Target, pyridoxamine 5'-phosphate oxidase from Actinomycetes: MKLEILGAGECFRLLGTAELGRIAYTDEALPAVVPVNFVLHNRCIVFRTGEGGKLTAAVRNAVVAFEADDFDARARTGWSVTAVGYARVVRGSVERAELAGLGLRPWAPGKQGDFVVIVPEILQGRRIPDPGRPAVNGHSGNPLRQEQFGDRSPWRRGDG

Starting design, a 64-residue minibinder: MKKRLDVDIEVAGSRYRVFSIEPIPIRVEPDRVAVKMVVLNSRGQVGPLPDSIPREEYEALMRQ

The predicted pose of the binder on its target:
């Protein structure tokens, strides 16, 4: 079994194929993890909070981690991607309308949820390939580098 | 550069005693600074707080 270290492009591609992830954040100086349905949009992770209260408040303007994966338990193959970055709450009506078109389900019926955008700064990905599939990177020994990208994601004002 | 502190701060409606603060290389809104803090929460628990704070507040803490 050979562990592949993935570059940022492959990480974003894989994130685009998944619908469920986890937010790791700090809640009153203690670690917390919750599952979220998400989409990848403009190289950012977007999810919708349920009640607009506790999770939104805990992650607003915070540095958080996000993780998504897809493993085949029988084959013992699959991938995982983690991202660390800034989480912002979407305030503007134009951006809210754009994000509403992405198909994210509301947290609860009849409740107004917030959209949260995570801007990845540190991205790490790993894969255990299917034994019948050739290794993707083409080098003996995978690169050990994390990729940090100061990317071109737009900054939004008003998320204070 | 990590700075040792012993001051109270409010972040996201919660009060903390801050023991250290260090800027981190995460881009945030222009009027904020991404920081890693070590804090004591209201229940007496010590832990890390990776967050962003207003730039004015960061500058004030660095003048302590």
């Amino acid at each position: 079994m050979k562990l592949e270290i993935l570059g940022a492009g492959e990480c974003f591609r894989l994130l685009g194929t998944a619908e469920l992830g986890r937010i790791a954040y700090t809640d009153e100086a203690l670690p917390a993890v919750v599952p979220v349905n998400f989409v990848l949009h403009n190289r950012c992770i977007v999810f919708r909070t349920g009640e607009g209260g506790k999770l939104t408040a805990a992650v607003r303007n915070a540095v958080v981690a996000f993780e998504a994966d897809d493993f085949d338990a029988r084959a013992r193959t699959g991938w995982s991607v983690t991202a660390v970055g800034y989480a912002r709450v979407v305030r503007g009506s134009v951006e809210r309308a754009e994000l509403a078109g992405l198909g994210l389900r509301p947290w609860a019926p009849g409740k107004q949820g917030d959209f949260v955008v995570i801007v990845p700064e540190i991205l790490q990905g790993r894969r255990i390939p299917d034994p019948g599939r050739p290794a993707v990177n083409g080098h003996s020994g995978n690169p050990l580098r994390q990729e940090q990208f100061g990317d071109r994601s737009p900054w939004r004002r008003g998320d204070g | 550069m990590k700075k040792r502190l012993d001051v109270d701060i409010e972040v996201a409606g919660s009060r903390y005693r801050v023991f250290s603060i260090e800027p981190i290389p995460i881009r945030v809104e222009p009027d904020r600074v991404a920081v890693k803090m070590v804090v004591l929460n209201s229940r007496g628990q010590v832990g890390p707080l990776p967050d962003s704070i207003p730039r004015e507040e960061y500058e004030a803490l660095m003048r302590q």

The site lay mainly on strands of the target and the loops beside them. In the starting complex, the binder's fourth strand ran along target N61, A62 and V63, with backbone hydrogen bonds from binder P50 to V63 and from binder S52 to N61. A binder loop spanning I26 to E29 covered target V63, G85, Y86 and E121. Elsewhere, binder Y16 and N41 met target E28, binder R32 lay against N61, and binder Q45 and L49 rested on L30 and T26, respectively.

All structures and all gains or losses in binding described here came from computation, and none was checked by experiment. Each design carried one substitution and was compared with the working design, meaning the best one found up to that point.

## Design 1: E29→G

The substitution E29→G, in the binder's loop, was computed to be unfavorable. Glutamate had rested against the aromatic ring of target Y86, whereas the glycine variant could not be placed on the target with confidence. Glycine has no side chain to cover a ring and allows the backbone more freedom, and either effect may have unsettled the loop. The starting sequence remained the working design.

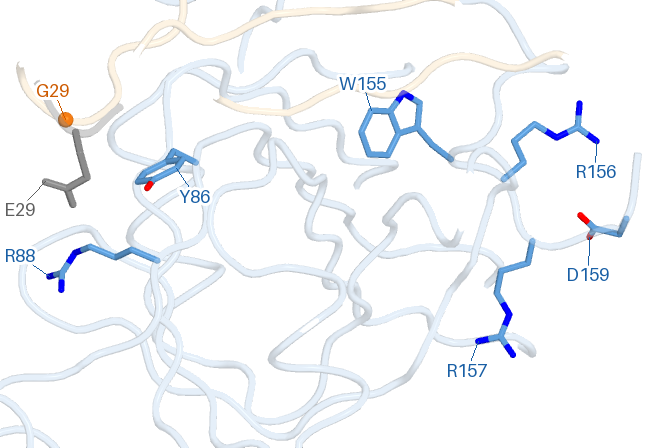
Binder E29→G near target Y86 and W155, with the old side chain in gray, the new residue in orange and target residues in blue. Each close-up shows one of several predicted models, with close polar atoms joined by dashes; the text goes by what most predictions agree on, which may be fewer bonds.

## Design 2: D51→H

With D51→H in the binder's fourth strand, predicted affinity increased. Aspartate had simply lain against target A62. Histidine kept that contact, extended it to N61 and formed hydrogen bonds to the backbone of target R60 and N61.

An imidazole ring can donate a hydrogen bond to a backbone carbonyl, which a charged aspartate cannot, and it also offers a flat face for packing. This combination probably suited the exposed backbone at that edge of the target. H51 was carried forward.

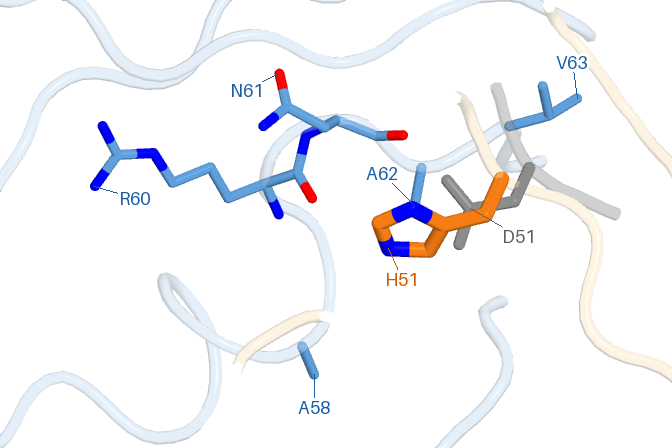
Binder D51→H beside target R60, N61 and A62.

## Design 3: L49→M

L49→M, on the same binder strand, was predicted to destabilize the complex severely. Leucine had been in contact with target T26, but no reliable arrangement of the two proteins emerged with methionine. Both residues are hydrophobic, yet leucine is branched and compact while methionine is longer and more flexible. Shape may therefore have mattered, although the contacts did not explain so large a loss. Leucine stayed.

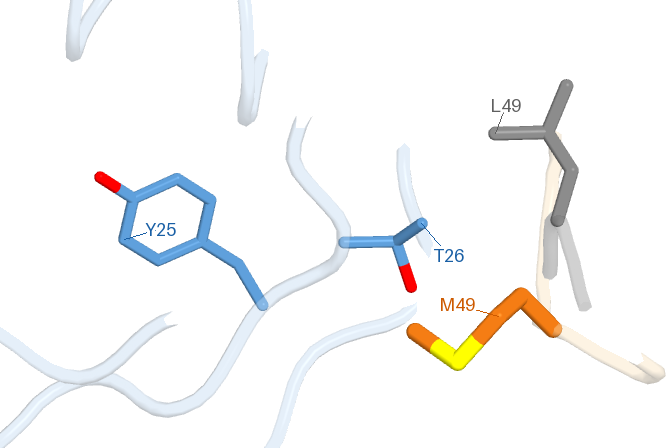
Binder L49→M near target Y25 and T26, with the variant superimposed on the earlier design's pose.

## Design 4: E29→P

The design carrying E29→P underperformed in silico by a wide margin. In the working design, which now contained H51, binder E29 both touched target Y86 and formed a hydrogen bond with it. The proline variant yielded no trustworthy model of the complex. Proline cannot make that side-chain bond, and its ring restricts the backbone, so in this sequence the loop may have been unable to settle against the target. The substitution was not kept.

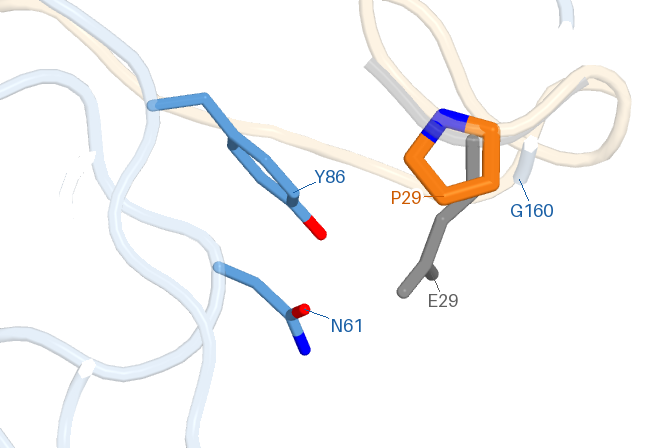
Binder E29→P near target N61 and Y86, with the variant overlaid on the earlier design's pose.

## Design 5: E29→A

Predicted affinity decreased sharply with E29→A. Alanine still reached target Y86 but could not reproduce the glutamate's hydrogen bond, and binder I26 picked up a contact with target I122. The result suggested that, in this working design, a methyl group against the tyrosine was a poor replacement for a longer side chain with a polar tip. Glutamate was retained.

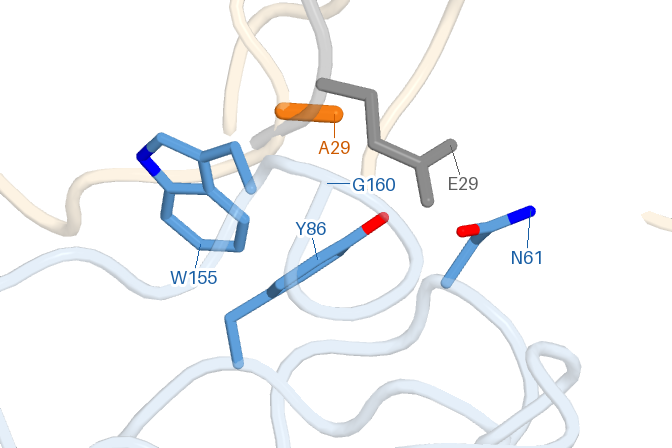
Binder E29→A with target Y86, N61 and W155.

## Design 6: P25→D

P25→D, earlier in the same binder loop, was predicted to be very harmful. Proline had only grazed target E121, and aspartate made no lasting contact with the target. New contacts appeared between binder I26 and target I122 and between binder V39 and target A29, without rescuing the design.

Since little direct contact was lost, the cause was probably indirect. Proline may have held the loop in shape for its neighbor I26, and a negative charge near E121 may have been repelled. The working design kept P25.

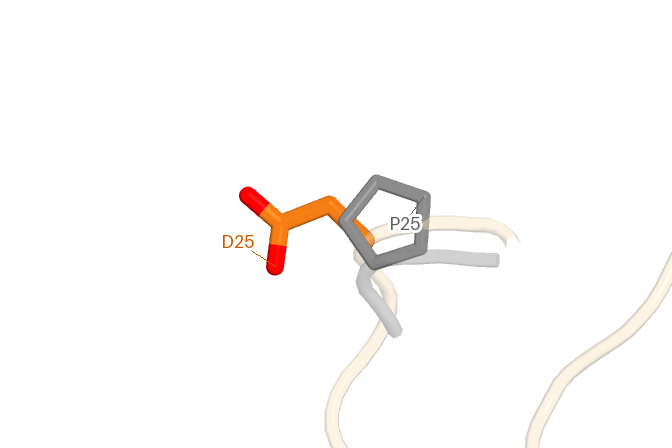
Binder P25→D, with no target residue near enough to be shown.

## Design 7: E29→L

The substitution E29→L was computed to be strongly unfavorable. It removed the glutamate that had touched and hydrogen-bonded to target Y86, and the position of the resulting binder on the target was uncertain. Leucine might seem a natural partner for an aromatic ring, but hydrophobic bulk alone was apparently not enough here. The working design was unchanged.

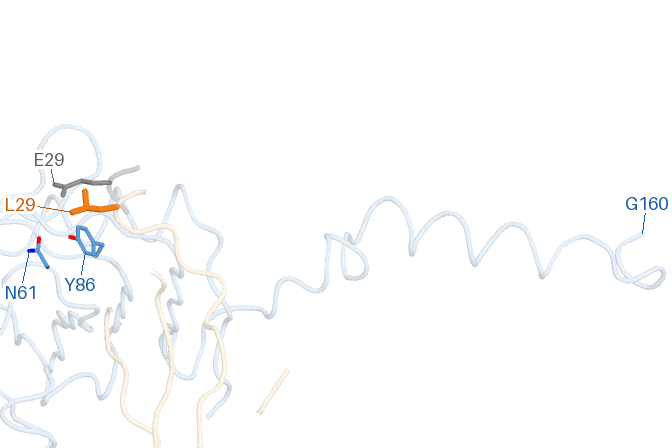
Binder E29→L in the vicinity of target Y86 and N61.

## Design 8: H51→A

Trimming the fourth strand with H51→A caused a large decrease in predicted affinity. Histidine had lain against target N61 and A62 and bonded to the backbone of R60 and N61. With alanine, no convincing complex was found. Together with design 2, this suggested that the histidine side chain made a contribution of its own, and that merely removing aspartate's charge had not been the source of the gain. H51 remained.

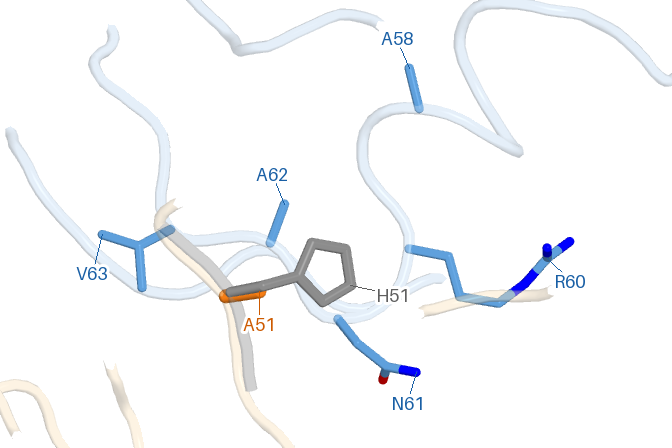
Binder H51→A beside target R60, N61 and A62.

## Design 9: P50→F

The design with P50→F, also in the fourth strand, outperformed the working design in silico. Proline had contributed a backbone hydrogen bond with target V63. Phenylalanine preserved it and laid its ring against target T26 and V63, whose methyl groups offer a suitable nonpolar surface. Proline is also poorly suited to most strand positions, so the binder's backbone may have benefited as well.

The surroundings adjusted. Binder I24 came into contact with V63, binder L49 moved from target T26 to A29, and H51 lost its hydrogen bond to R60. The new nonpolar packing presumably outweighed these losses, and F50 joined H51 in the working design.

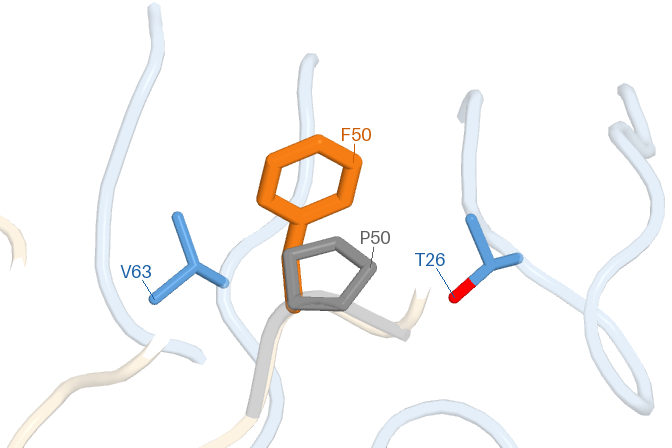
Binder P50→F with target T26 and V63.

## Design 10: E29→P with F50 present

E29→P, now made in the binder containing F50, was predicted to stabilize the complex. Proline gave up the glutamate's hydrogen bond to target Y86 but stayed in contact with that residue. Proline rings often sit well against aromatic side chains, and the constrained backbone may have steadied the loop.

The same substitution had been predicted to be very harmful in design 4, and the two sequences differed only at position 50. One reading is that F50 positioned the binder so that a rigid loop could meet Y86, although the contacts did not establish a mechanism. The hydrogen bond was evidently dispensable in this setting, and P29 was carried forward.

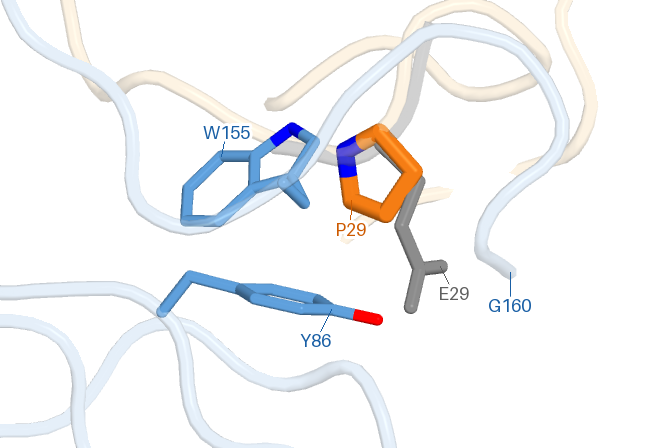
Binder E29→P near target Y86 and W155, with the old binder superimposed on the new pose.

## Design 11: A34→L

A34→L, in the binder's third strand, was predicted to be highly destabilizing to the complex. Alanine had made only marginal contact with target V63. Leucine pressed against both V63 and Y86, and binder S52 gained a contact and a hydrogen bond with Y86.

The binder's loop, however, lost ground. I24 left target V63, I26 left G85, and R27 lost a backbone hydrogen bond to E121. The larger side chain probably acted as a wedge, making its own contacts while lifting the loop away. Alanine was kept.

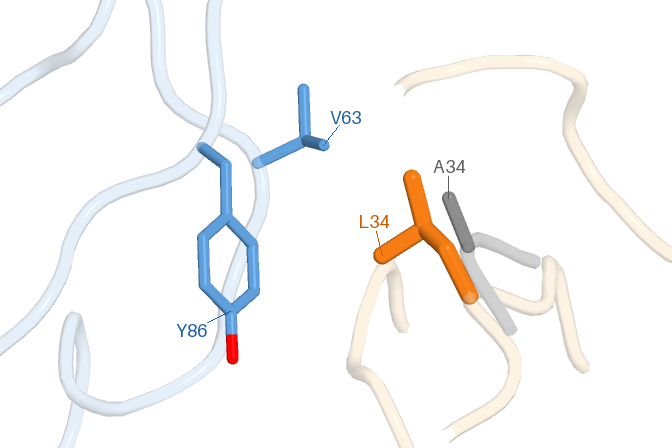
Binder A34→L with target V63 and Y86.

## Design 12: R32→N

Predicted affinity fell with R32→N, in the same binder strand. The long arginine side chain had lain against target N61, whereas asparagine found no consistent partner. Binder S52 came to rest against N61 and Y86 but lost a hydrogen bond to the N61 backbone. Asparagine was probably too short to span the gap, and its introduction seems to have disturbed the neighboring strand. R32 stayed in the working design.

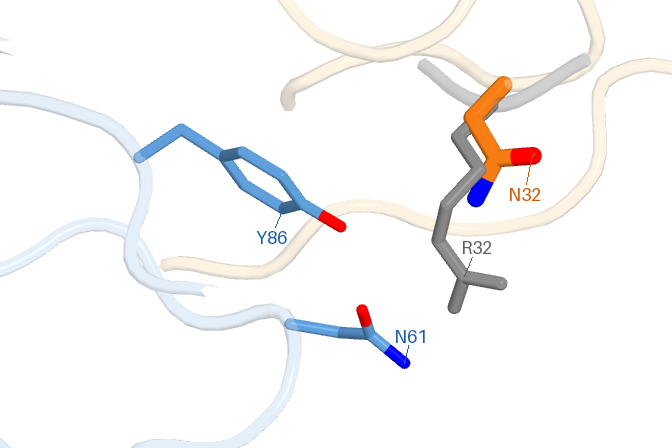
Binder R32→N near target N61 and Y86.

## Design 13: S14→R

The substitution S14→R, in the binder's second strand, was predicted to be harmless but brought no clear gain. Serine had just brushed target E28. Arginine lay against it and formed a salt bridge, while binder N41 added a contact and binder S42 a hydrogen bond with the same glutamate.

Charge pairs at a protein surface often yield little, because both partners must give up water and freedom of movement. That may be why the added contacts left predicted affinity about level. The substitution was not adopted.

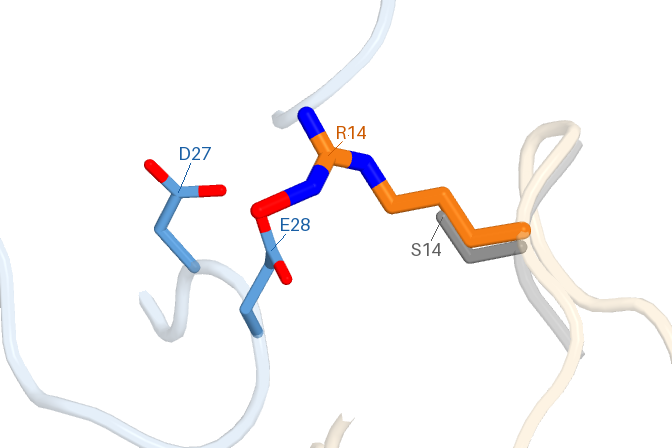
Binder S14→R beside target D27 and E28.

## Design 14: I24→F

With I24→F in the binder's loop, the design underperformed in silico. Both isoleucine and phenylalanine touched target V63, so the contacts alone did not account for the difference. Binder I26 and F50 were also gathered around that valine, and a further aromatic ring may have fitted less well than a compact, branched side chain. Isoleucine was retained.

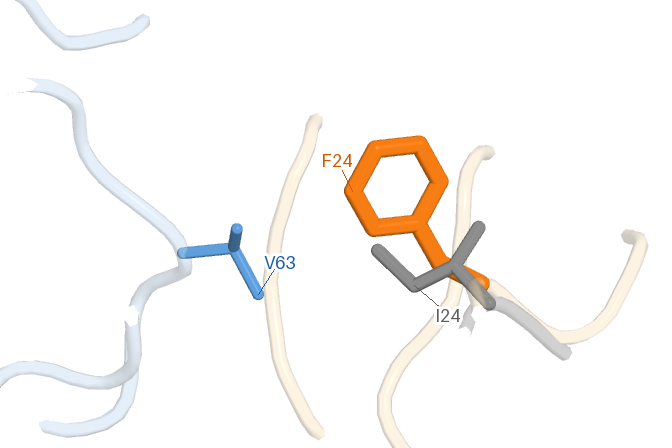
Binder I24→F against target V63.

## Design 15: N41→Q

N41→Q, in the binder's third strand, was computed to be markedly unfavorable. Asparagine had formed a hydrogen bond to the backbone of target E28. Glutamine lost that bond and only skimmed target A29. Binder V46 gained a contact with A29, and L49 returned to target T26 while F50 lost its contact there.

The two side chains end in the same amide group, but glutamine is longer by one methylene. A backbone partner has little freedom to move, so the extra length probably put the amide out of position. N41 was kept.

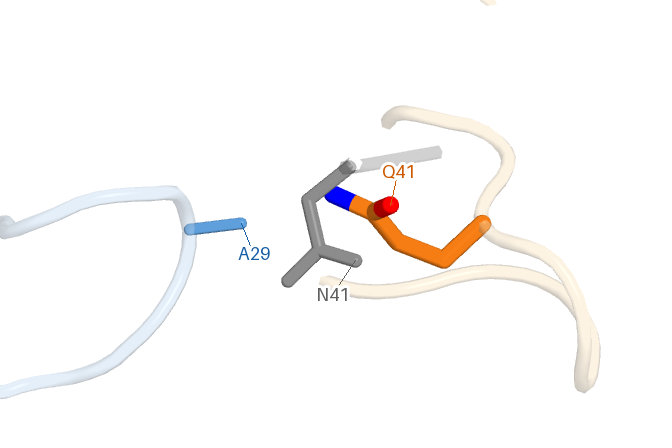
Binder N41→Q near target A29, with the old binder overlaid on the new pose.

## Design 16: E57→Q

Predicted affinity was essentially unchanged by E57→Q, in the binder's helix. Neither residue made sustained contact with the target. Removing a charge away from the interface, while preserving side-chain size, would be expected to matter little. The working design kept glutamate.

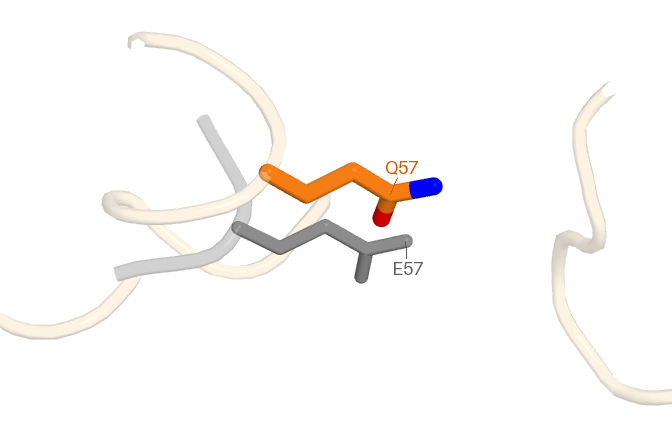
Binder E57→Q, with no target residue close enough to appear.

## Design 17: V38→I

The substitution V38→I, in the binder's third strand, was computed to be neutral. Neither valine nor isoleucine engaged the target consistently. Both are branched hydrophobic residues that favor strands, so the extra carbon was probably accommodated without disturbing the interface. Valine remained.

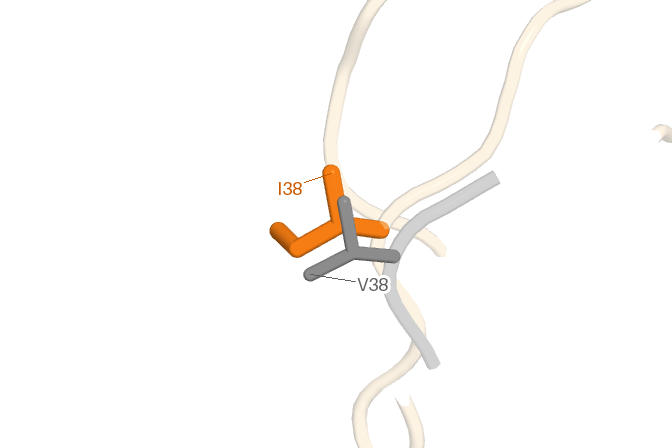
Binder V38→I, with no target residue within drawing range.

## The final design

The best sequence was that of design 10: MKKRLDVDIEVAGSRYRVFSIEPIPIRVPPDRVAVKMVVLNSRGQVGPLFHSIPREEYEALMRQ

It combined D51→H, P50→F and E29→P and far outperformed the starting design in silico, with a confidently predicted interface. In that model, binder R27 formed salt bridges with target E121 and D151, hydrogen-bonded to the backbone of G150 and lay against W155. Binder V28 touched Y86 and made a backbone hydrogen bond to W155. Neither binder residue was substituted, so their individual contributions were not tested.

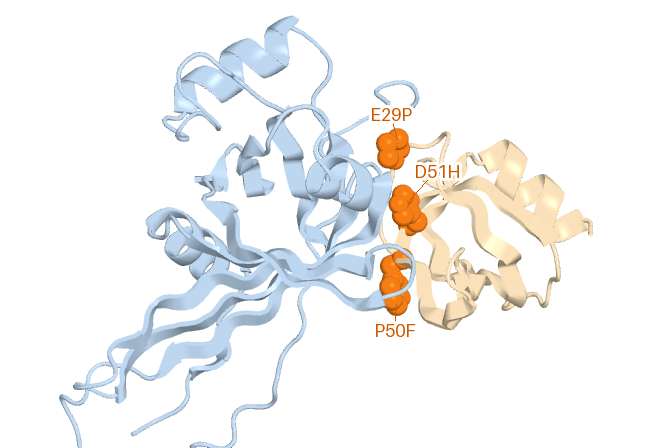
The whole final complex, with the target in pale blue, the binder in pale orange and the side chains that differ from the start as orange spheres.

## What the predictions favored

The predictions favored a binder strand paired through its backbone with target N61 to V63, here by way of binder positions 50 and 52. They preferred an aromatic ring at 50 to cover target T26 and V63, and histidine at 51 to pack against N61 and A62 while bonding to the backbone. Nearby, they favored the long arginine at 32 against N61, leucine over methionine at 49, and the short amide of asparagine at 41 for the backbone of target E28.

In the binder's loop, the preferred arrangement had isoleucines at 24 and 26 over target V63, proline at 25, and R27 facing the acidic E121 and D151. Against target Y86, position 29 was best served by proline once F50 was present. Before that, glutamate outperformed every replacement tried in silico.

The predictions argued against added bulk at binder positions 24 and 34, a longer amide at 41, short side chains at 32 and 51, and aspartate at 25. An extra salt bridge to target E28 and conservative changes outside the interface offered no computed advantage. New contacts were most promising when they preserved the strand pairing and left the loop seated on the target.